Target: Mce-associated membrane protein from Actinomycetes, possibly a single domain of it: MLGACAVVLSGLAAWFAQQAHQVRAAAGTNIALTDNAATSEANGQVVTAVNTLFSYNYNDLDKTQQAARSLLTGKAVCQYDQLFAVVRQHAPQQRLVVTVTVTNSGVQMLTGNRARVLVFATQSDTSTATKQTSTAGAMFAVNAVRQDGSWKVENIDTFNGEARTSSCG

Starting minibinder: SDSLRERISLTFFFFNGPDVRKLINKFFELFANADDEDLEEVEKEAREILRELLREEGLDPEDAKEFVKEFIELLKIRRRQR

Structure prediction before any mutation:
């Protein structure tokens, strides 16, 4: 009896401390951009690429695929083609307009001409047939490589074990 | 129908509501403000909270472990740059 009460009280205290901690952290300091110019360039170009790659309008899917040609290399070409095949199959029927906006990101690693960027984004899906809009958040990592003066996405890591064993390499 | 599966495929992980986005930003602030002697405990608590959140959002435990590992490392990198 006394042991069970101690466990319950400890759990409640941890829960309340967690809630109080979150409130105090919310009043904390704004996170400034990094001072490293190379890190900022990689981060910015990856953010722009993500926004472009995953935003589309059902009535001009070719525009998005054409823009993607210059943004992708390596394994990401196959990954994107697989994803976009599904978009082509379904987006016209539902008349989807999808906007992806990166809301936070950070360069986890920058070595030589390669970077790994952790990306947090909001995806807004609008069906112009029903006029309904839904939103969701997304998290994934991008491996990027600098080629010919620009950063290109070479791999998209979704933190999904089944996707890592997919046909793209 | 199939559109939900494709949204999951395109974005890989759905989380709704501003609370998760606010919490991600709070983790950046938490690590930025932690004292050096507290950092090990802060990291331990952050791992527990993040794993629980990702479980509630439906991420498989192994996938959540991988994400948490990388996010914690990013938080530590950002702290060193403060």
């Amino acid at each position: 009896m006394l042991g069970a009460c101690a466990v319950v009280l400890s759990g409640l205290a941890a829960w309340f401390a967690q809630q109080a901690h979150q409130v105090r952290a919310a009043a904390g300091t704004n996170i400034a951009l990094t001072d490293n110019a190379a890190t900022s360039e990689a981060n910015g170009q990856v953010v722009t690429a993500v926004n472009t790659l995953f935003s589309y309008n059902y009535n001009d899917l070719d525009k998005t695929q054409q823009a993607a040609r210059s943004l992708l290399t390596g394994k990401a070409v196959c990954q994107y083609d697989q994803l976009f095949a599904v978009v082509r199959q379904h987006a016209p029927q539902q008349r989807l307009v999808v906007t992806v906006t990166v809301t936070n990101s950070g360069v986890q690693m920058l070595t030589g001409n390669r970077a790994r960027v952790l990306v947090f984004a909001t995806q807004s899906d609008t069906s112009t047939a029903t006029k309904q809009t839904s939103t969701a958040g997304a998290m994934f990592a991008v491996n990027a490589v600098r080629q010919d003066g620009s950063w290109k996405v070479e791999n998209i890591d979704t933190f999904n074990g089944e996707a890592r064993t997919s046909s793209c390499g | 129908s199939d559109s939900l599966r494709e949204r999951i495929s395109l974005t890989f992980f759905f989380f709704n509501g501003p609370d998760v986005r606010k919490l991600i930003n709070k983790f950046f602030e938490l690590f930025a403000n932690a004292d050096d002697e507290d950092l090990e405990e802060v990291e331990k608590e952050a791992r527990e909270i993040l794993r629980e959140l990702l479980r509630e959002e439906g991420l498989d435990p192994e996938d959540a472990k991988e994400f948490v590992k990388e996010f914690i490392e990013l938080l530590k990198i950002r702290r060193r740059q403060r």

All structures and outcomes here come from computed predictions, and none reflects a measured affinity.

## Round 1

F15->M leaves the predicted stability of the complex about the same. In a binder loop, F15 forms a backbone hydrogen bond with target G137 and packs against target G137, A138 and M139. Methionine keeps the hydrogen bond in a shifted pose but loses the packing, which suggests that the ring contributes little. The starting design stays.

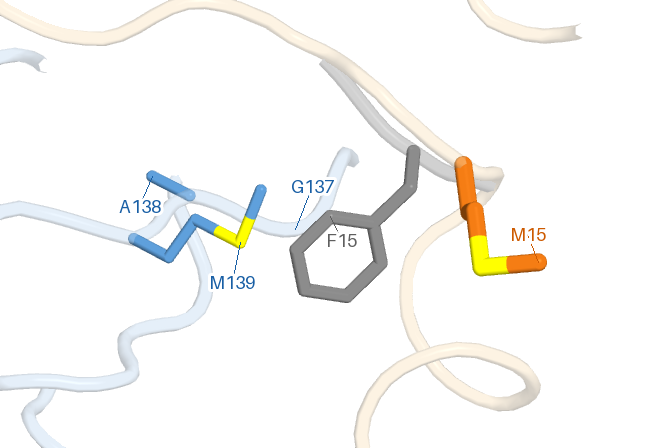
F15->M beside target G137, A138 and M139, with the old side chain gray, the new one orange and target residues blue. Each close-up shows one of several predicted models, with close polar atoms joined by dashes; only those that persist from model to model count as bonds in the text.

## Round 2

S1->N and K26->I together come out level in the prediction. At the binder's N-terminus, N1 grazes target Q94, while position 26 in helix 2 has no steady contact before or after. The pose shifts, bringing binder L4, T11 and F14 into contact with target H90, T158 and Q123 respectively. These additions bring no net gain, and neither mutation is kept.

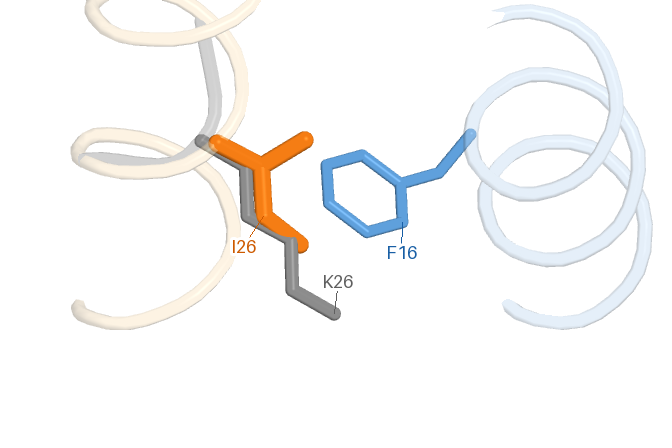
K26->I and target F16, with the old binder laid onto the new pose.

## Round 3

K26->R is predicted to destabilize the complex. Binder K26 has no steady partner on the target, and arginine preserves its positive charge, yet the variant cannot be placed with confidence. The contacts do not explain this result.

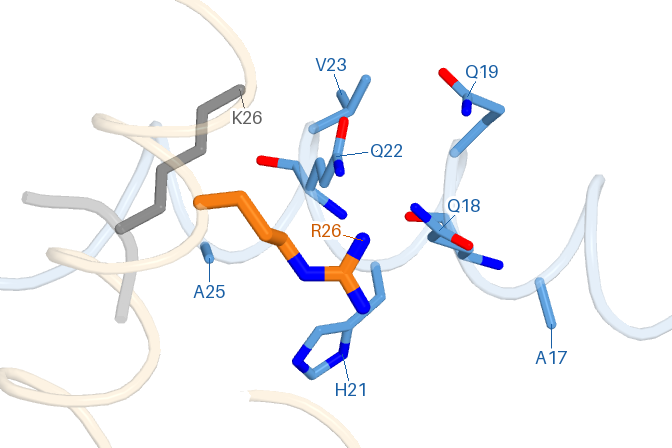
K26->R with target residues including Q18, H21 and Q22, the variant overlaid on the earlier pose.

## Round 4

With S3->A, F12->Y, E29->V and F71->M, the binder comes out behind in the prediction, and its pose is uncertain. Binder S3 and E29 have no steady contacts, but loop residue F12 packs against target L83 and T158, and F71 in helix 4 against target L118 and F120. Adding a hydroxyl to one ring or replacing the other with a flexible chain could disturb hydrophobic packing, though neither change is tested alone.

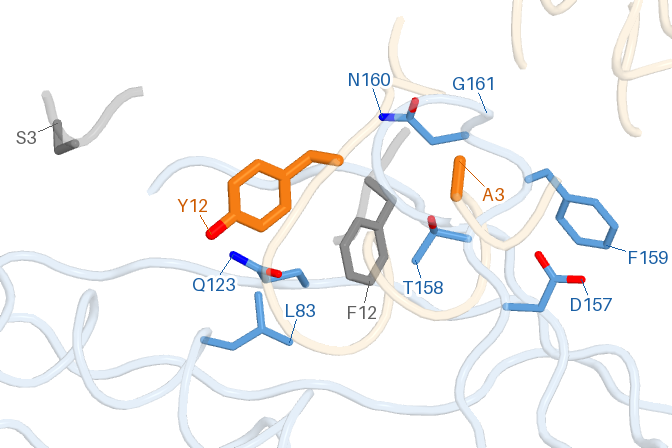
F12->Y and S3->A, overlaid on the earlier pose, with target residues including L83, Q123 and T158.

## Round 5

D2->S, N25->S, K26->M and L74->E are predicted to destabilize the complex severely. No reliable pose emerges. Binder D2 and K26 have no steady contacts, N25 in helix 2 hydrogen-bonds to target N104, and L74 in helix 4 lies against target G106 and L118. Putting a carboxylate on that nonpolar patch is a plausible cost, since it would shed water with little in return. The shorter serine at 25 may also fail to reach its partner.

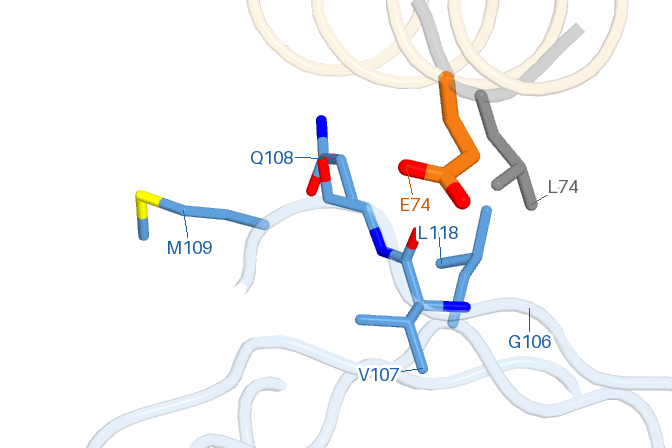
L74->E near target G106, Q108 and L118, with the variant set on the earlier pose.

## Round 6

The combination of T11->I, N25->L, F28->E and L74->Y comes out far behind in the prediction. Binder T11 has no steady contact, and F28 in helix 2 only brushes target N104. Leucine cannot reproduce the side-chain hydrogen bonding of binder N25, and tyrosine may crowd the site of L74 against target G106 and L118. With no dependable pose, these remain guesses.

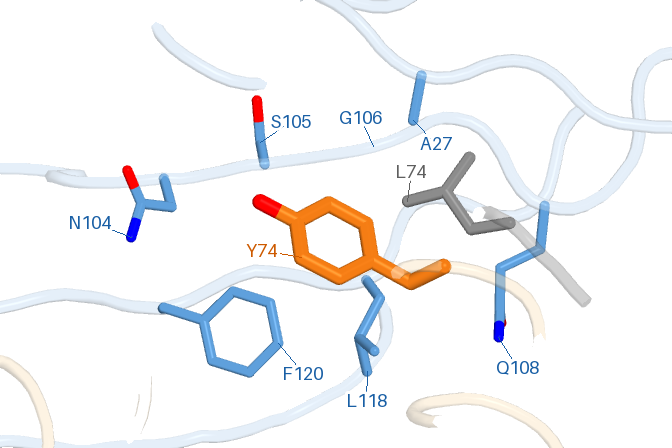
L74->Y with target N104, G106, L118 and F120.

## Round 7

N33->K with E70->Q is predicted to destabilize the complex, leaving the binder's placement unclear. Binder N33 has no steady contact. E70, in helix 4, forms a salt bridge with target R116, hydrogen-bonds through backbone to target Q108, and packs against target Q108 and F159. Glutamine would ease the repulsion from nearby target D157 but give up the salt bridge, which may be a poor trade.

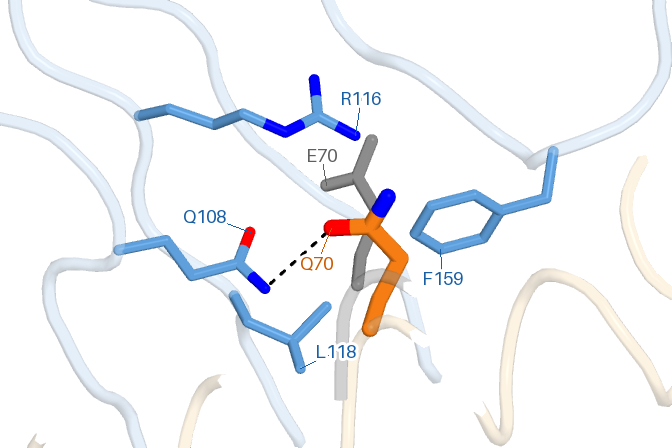
E70->Q among target Q108, R116, L118 and F159.

## Round 8

D2->S and E70->Y put the binder behind in the prediction. Its pose is again unresolved. Binder D2 has no steady contact, so the loss of E70's charge opposite target R116 is the more obvious suspect. That reading fits the glutamine variant too, although both rounds include a second mutation.

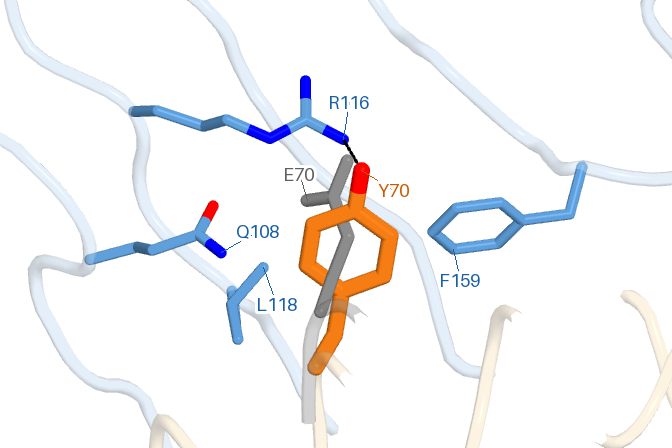
E70->Y alongside target Q108, R116, L118 and F159.

## Round 9

On its own, L74->Y is predicted to destabilize the complex. Binder L74 fits against target G106 and L118, and its replacement is enough to make the pose unreliable. The site probably suits a compact aliphatic side chain better than a long ring with a polar tip. The loss is smaller than in round 6, suggesting that the other mutations there added to it.

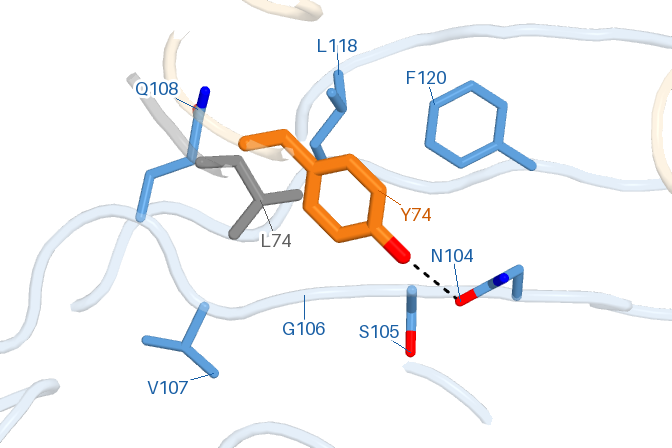
L74->Y beside target G106, Q108, L118 and F120.

## Round 10

S3->E and F13->M are predicted to stabilize the complex. Position 3 in helix 1 has no steady contact either way. In the binder loop, F13 packs against target M139, whereas M13 also reaches target F159 and forms a backbone hydrogen bond with M139. The flexible side chain may let the loop settle closer, though its effect is not isolated.

As the pose shifts, binder L4 packs against target L96, R5 forms a salt bridge with target D125, and T11 gains a backbone hydrogen bond to target T158. Both mutations carry forward into the best design so far.

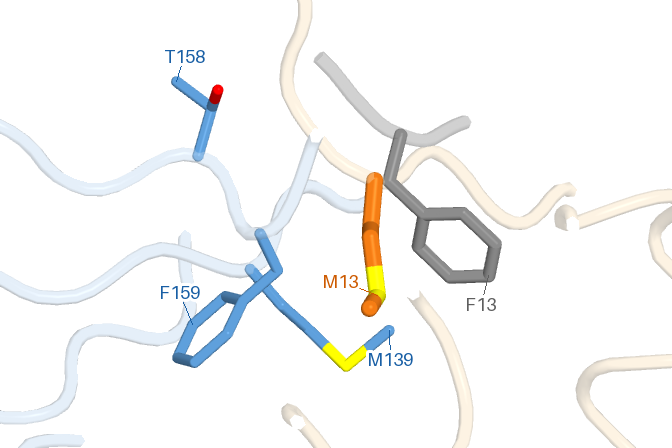
F13->M with target M139, T158 and F159.

## Round 11

S9->T, F12->R, D63->L and E66->L come out far behind in the prediction, with no trustworthy pose. Binder S9 has no steady contact, but F12 now packs against target F54, F140 and T158, a largely hydrophobic site ill suited to arginine. In helix 4, D63 lies against target F159 and N160 and hydrogen-bonds to the backbone of target G161, while E66 pairs with target R164. Leucine side chains can make neither polar interaction, so several losses may combine.

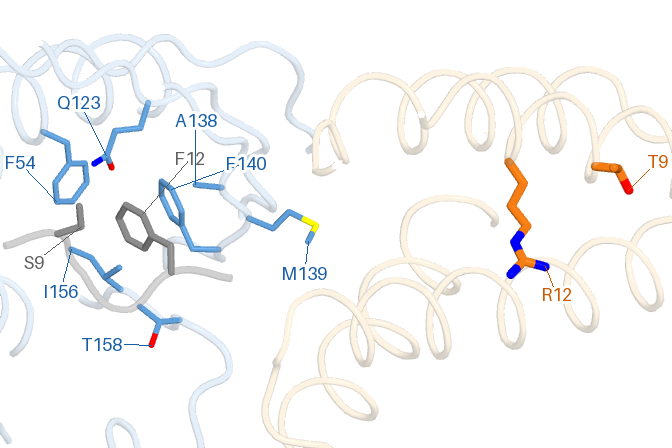
F12->R and S9->T on the earlier pose, with target residues including F54, Q123, F140 and T158.

## Round 12

A large destabilization is predicted for R21->H with F28->H. Both sit in binder helix 2, where R21 packs against target T103 and F28 just touches target N104. These modest contacts hardly explain why the pose becomes uncertain. A more polar ring at 28 might disturb the binder's own packing, but that is untested.

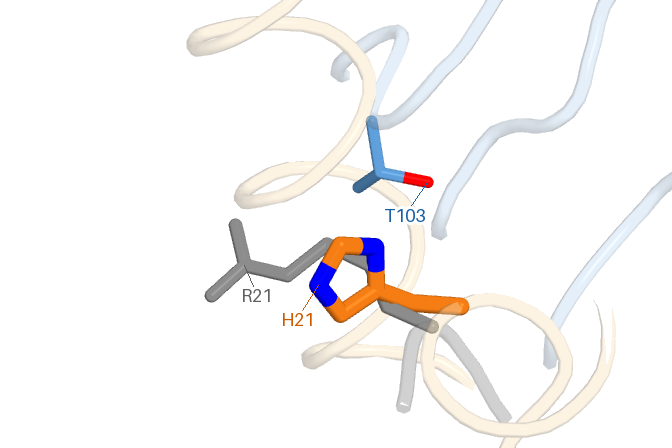
R21->H and target T103, with the variant superimposed on the earlier pose.

## Round 13

R7->H and I77->F are predicted to destabilize the complex sharply. Binder R7 in helix 1 rests against target H90, and I77 in helix 4 against target L33 and Q108. Histidine has less reach than arginine, and phenylalanine may be too bulky for the isoleucine's site. The variant has no well-defined pose to help tell these possibilities apart.

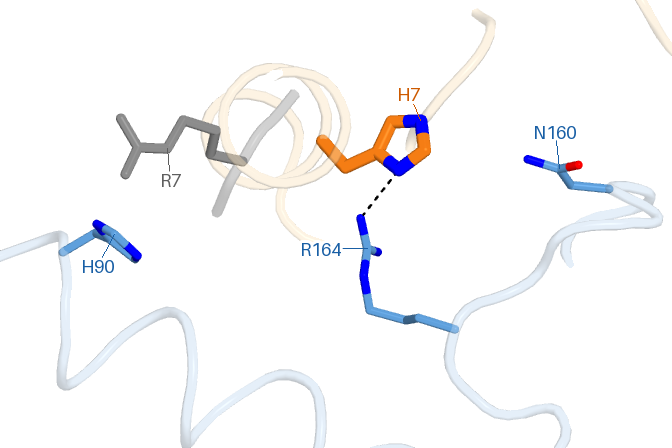
R7->H with target H90, N160 and R164.

## Round 14

L54->Y with Q81->V comes out behind in the prediction. In binder helix 3, L54 skims target M139, and tyrosine adds only a light touch on target F159. At the end of helix 4, valine exchanges Q81's hydrogen bond to the backbone of target A32 for packing against target L33. The pose shifts, breaking binder R5's salt bridge with target D125 and the packing of F12 and F15 against target T158 and G137 respectively. These losses appear to outweigh the new contacts.

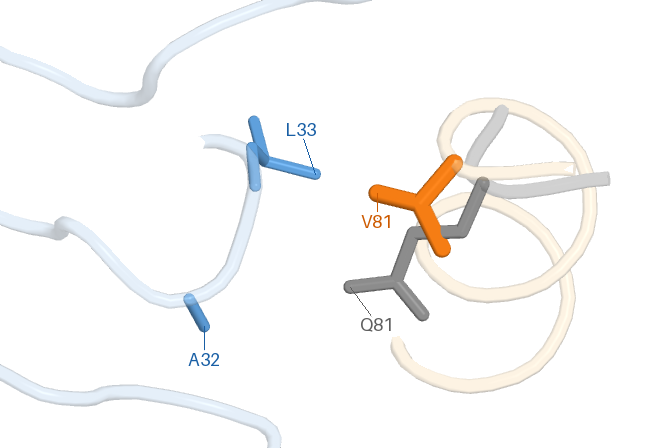
Q81->V beside target A32 and L33, with the old binder laid onto the new pose.

## Round 15

F28->L and L74->R leave the binder far behind in the prediction, without a clear placement. Binder F28 has only a glancing contact with target N104, while L74 still packs against target G106 and L118. Arginine brings length and charge to that nonpolar patch. Together with the glutamate and tyrosine variants, this suggests a preference for a compact hydrophobic residue, although F28->L may share the cost.

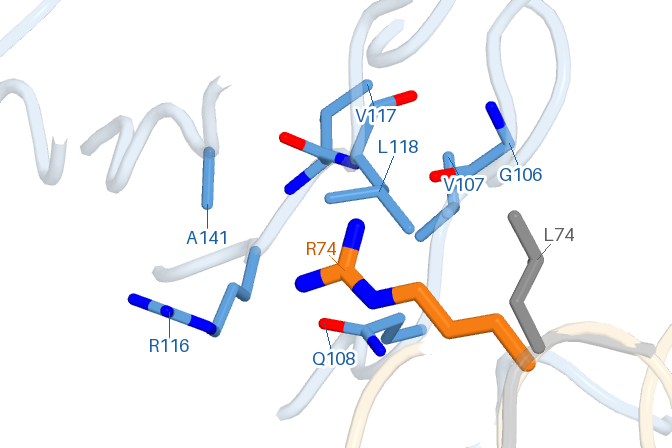
L74->R near target G106, R116 and L118, with the variant placed on the earlier pose.

## Round 16

N16->F is predicted to stabilize the complex greatly. In the binder loop, N16 makes only faint contact with target T135 and A136. Phenylalanine packs against target F120, G137 and A138, and its backbone hydrogen-bonds to G137. The small glycine and alanine plausibly leave room for a ring to cover the strand and reach its aromatic neighbor.

The pose shifts, so binder S1 hydrogen-bonds to target Q94, L4 meets target V86, and F12 meets target I156. Binder T11 loses its hydrogen bond to target T158, and M13 loses both its bond and its packing with target M139, so the previous gain's contacts are not all essential. This variant becomes the best design so far.

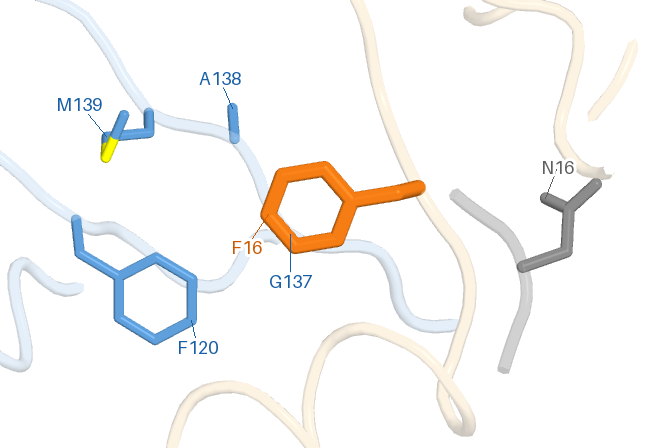
N16->F with target F120, G137, A138 and M139, the old binder overlaid on the new pose.

## Round 17

Together, R7->E, F14->V, F15->M and R21->V come out ahead in the prediction. Binder R7 packs against and hydrogen-bonds to target H90, whereas E7 has no steady contact. Loop position 14 stays in light contact with target G137 and A138, and position 15 goes from packing against target Q123, A136 and A138 to brushing them. R21 hydrogen-bonds to target T135 and lies against target A136 and G137, while V21 packs against A136 and target F120.

Binder F16 gives up its packing with target F120 and A138, and L4 leaves target V86. Binder M13 and P18 gain packing against target T158 and T135 respectively, while E66 comes near the like-charged target D157. Valine's hydrophobic fit at 21 may help, but no single mutation can be credited. All four are carried forward.

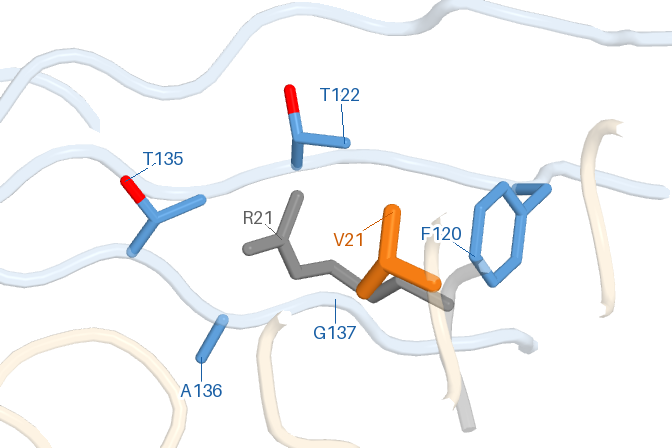
R21->V beside target F120, T122, T135, A136 and G137.

## Round 18

E57->V makes no appreciable difference to the predicted stability. Neither side chain at this position in binder helix 3 holds a steady contact with the target, which fits the neutral result. The mutation is not kept.

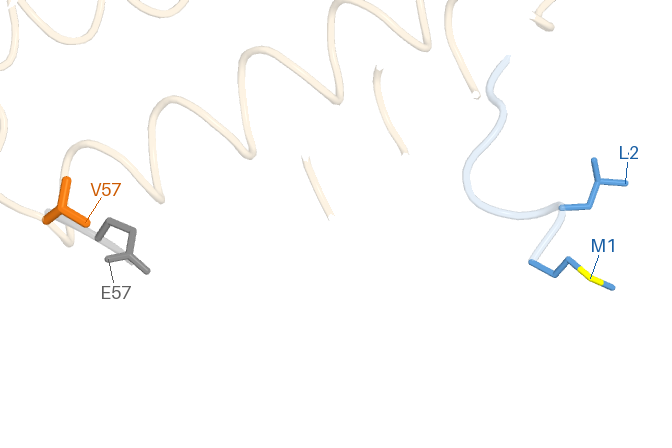
E57->V with target M1 and L2.

## What the target wants

The best design overall is that of round 17, carrying S3->E, R7->E, F13->M, F14->V, F15->M, N16->F and R21->V. It comes out far ahead of the start in the prediction, with a confidently modelled interface.

Final sequence: SDELREEISLTFMVMFGPDVVKLINKFFELFANADDEDLEEVEKEAREILRELLREEGLDPEDAKEFVKEFIELLKIRRRQR

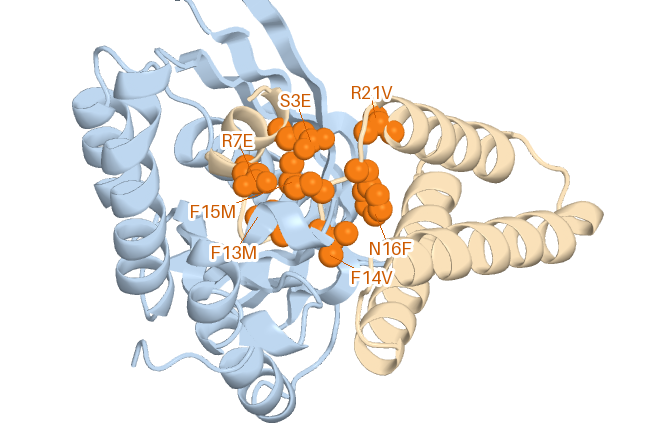
The whole final complex, with the target pale blue, the binder pale orange and side chains that differ from the start as orange spheres.

The predictions favor hydrophobic coverage of the target's strands, supported by backbone pairing. The clearest single gain is phenylalanine at binder position 16, which ends up packed against and hydrogen-bonded to target G137. Binder V21, I24 and F28 cover target F120, and M13 lies against target A138, F140 and T158. Nonpolar I8, L10 and F12 extend the interface to target V87, F54 and L83 respectively.

On helix 4, the favored design keeps aromatic F67 and F71 against target M139, leucine at 74 against target L118, and isoleucine at 77 against target G106 and Q108. Acidic residues line the edge: binder D63 hydrogen-bonds to target G161, E66 pairs with target R164, and E70 hydrogen-bonds to target Q108. The evidence for keeping these acids comes only from combined mutations.

The predictions disfavor tyrosine at binder position 74 and, less certainly, charge at 74 or 12, replacement of F28, and extra bulk at 77. Position 15 accepts methionine and position 57 accepts valine, but a lack of target contacts does not guarantee freedom, as the predicted cost of K26->R shows.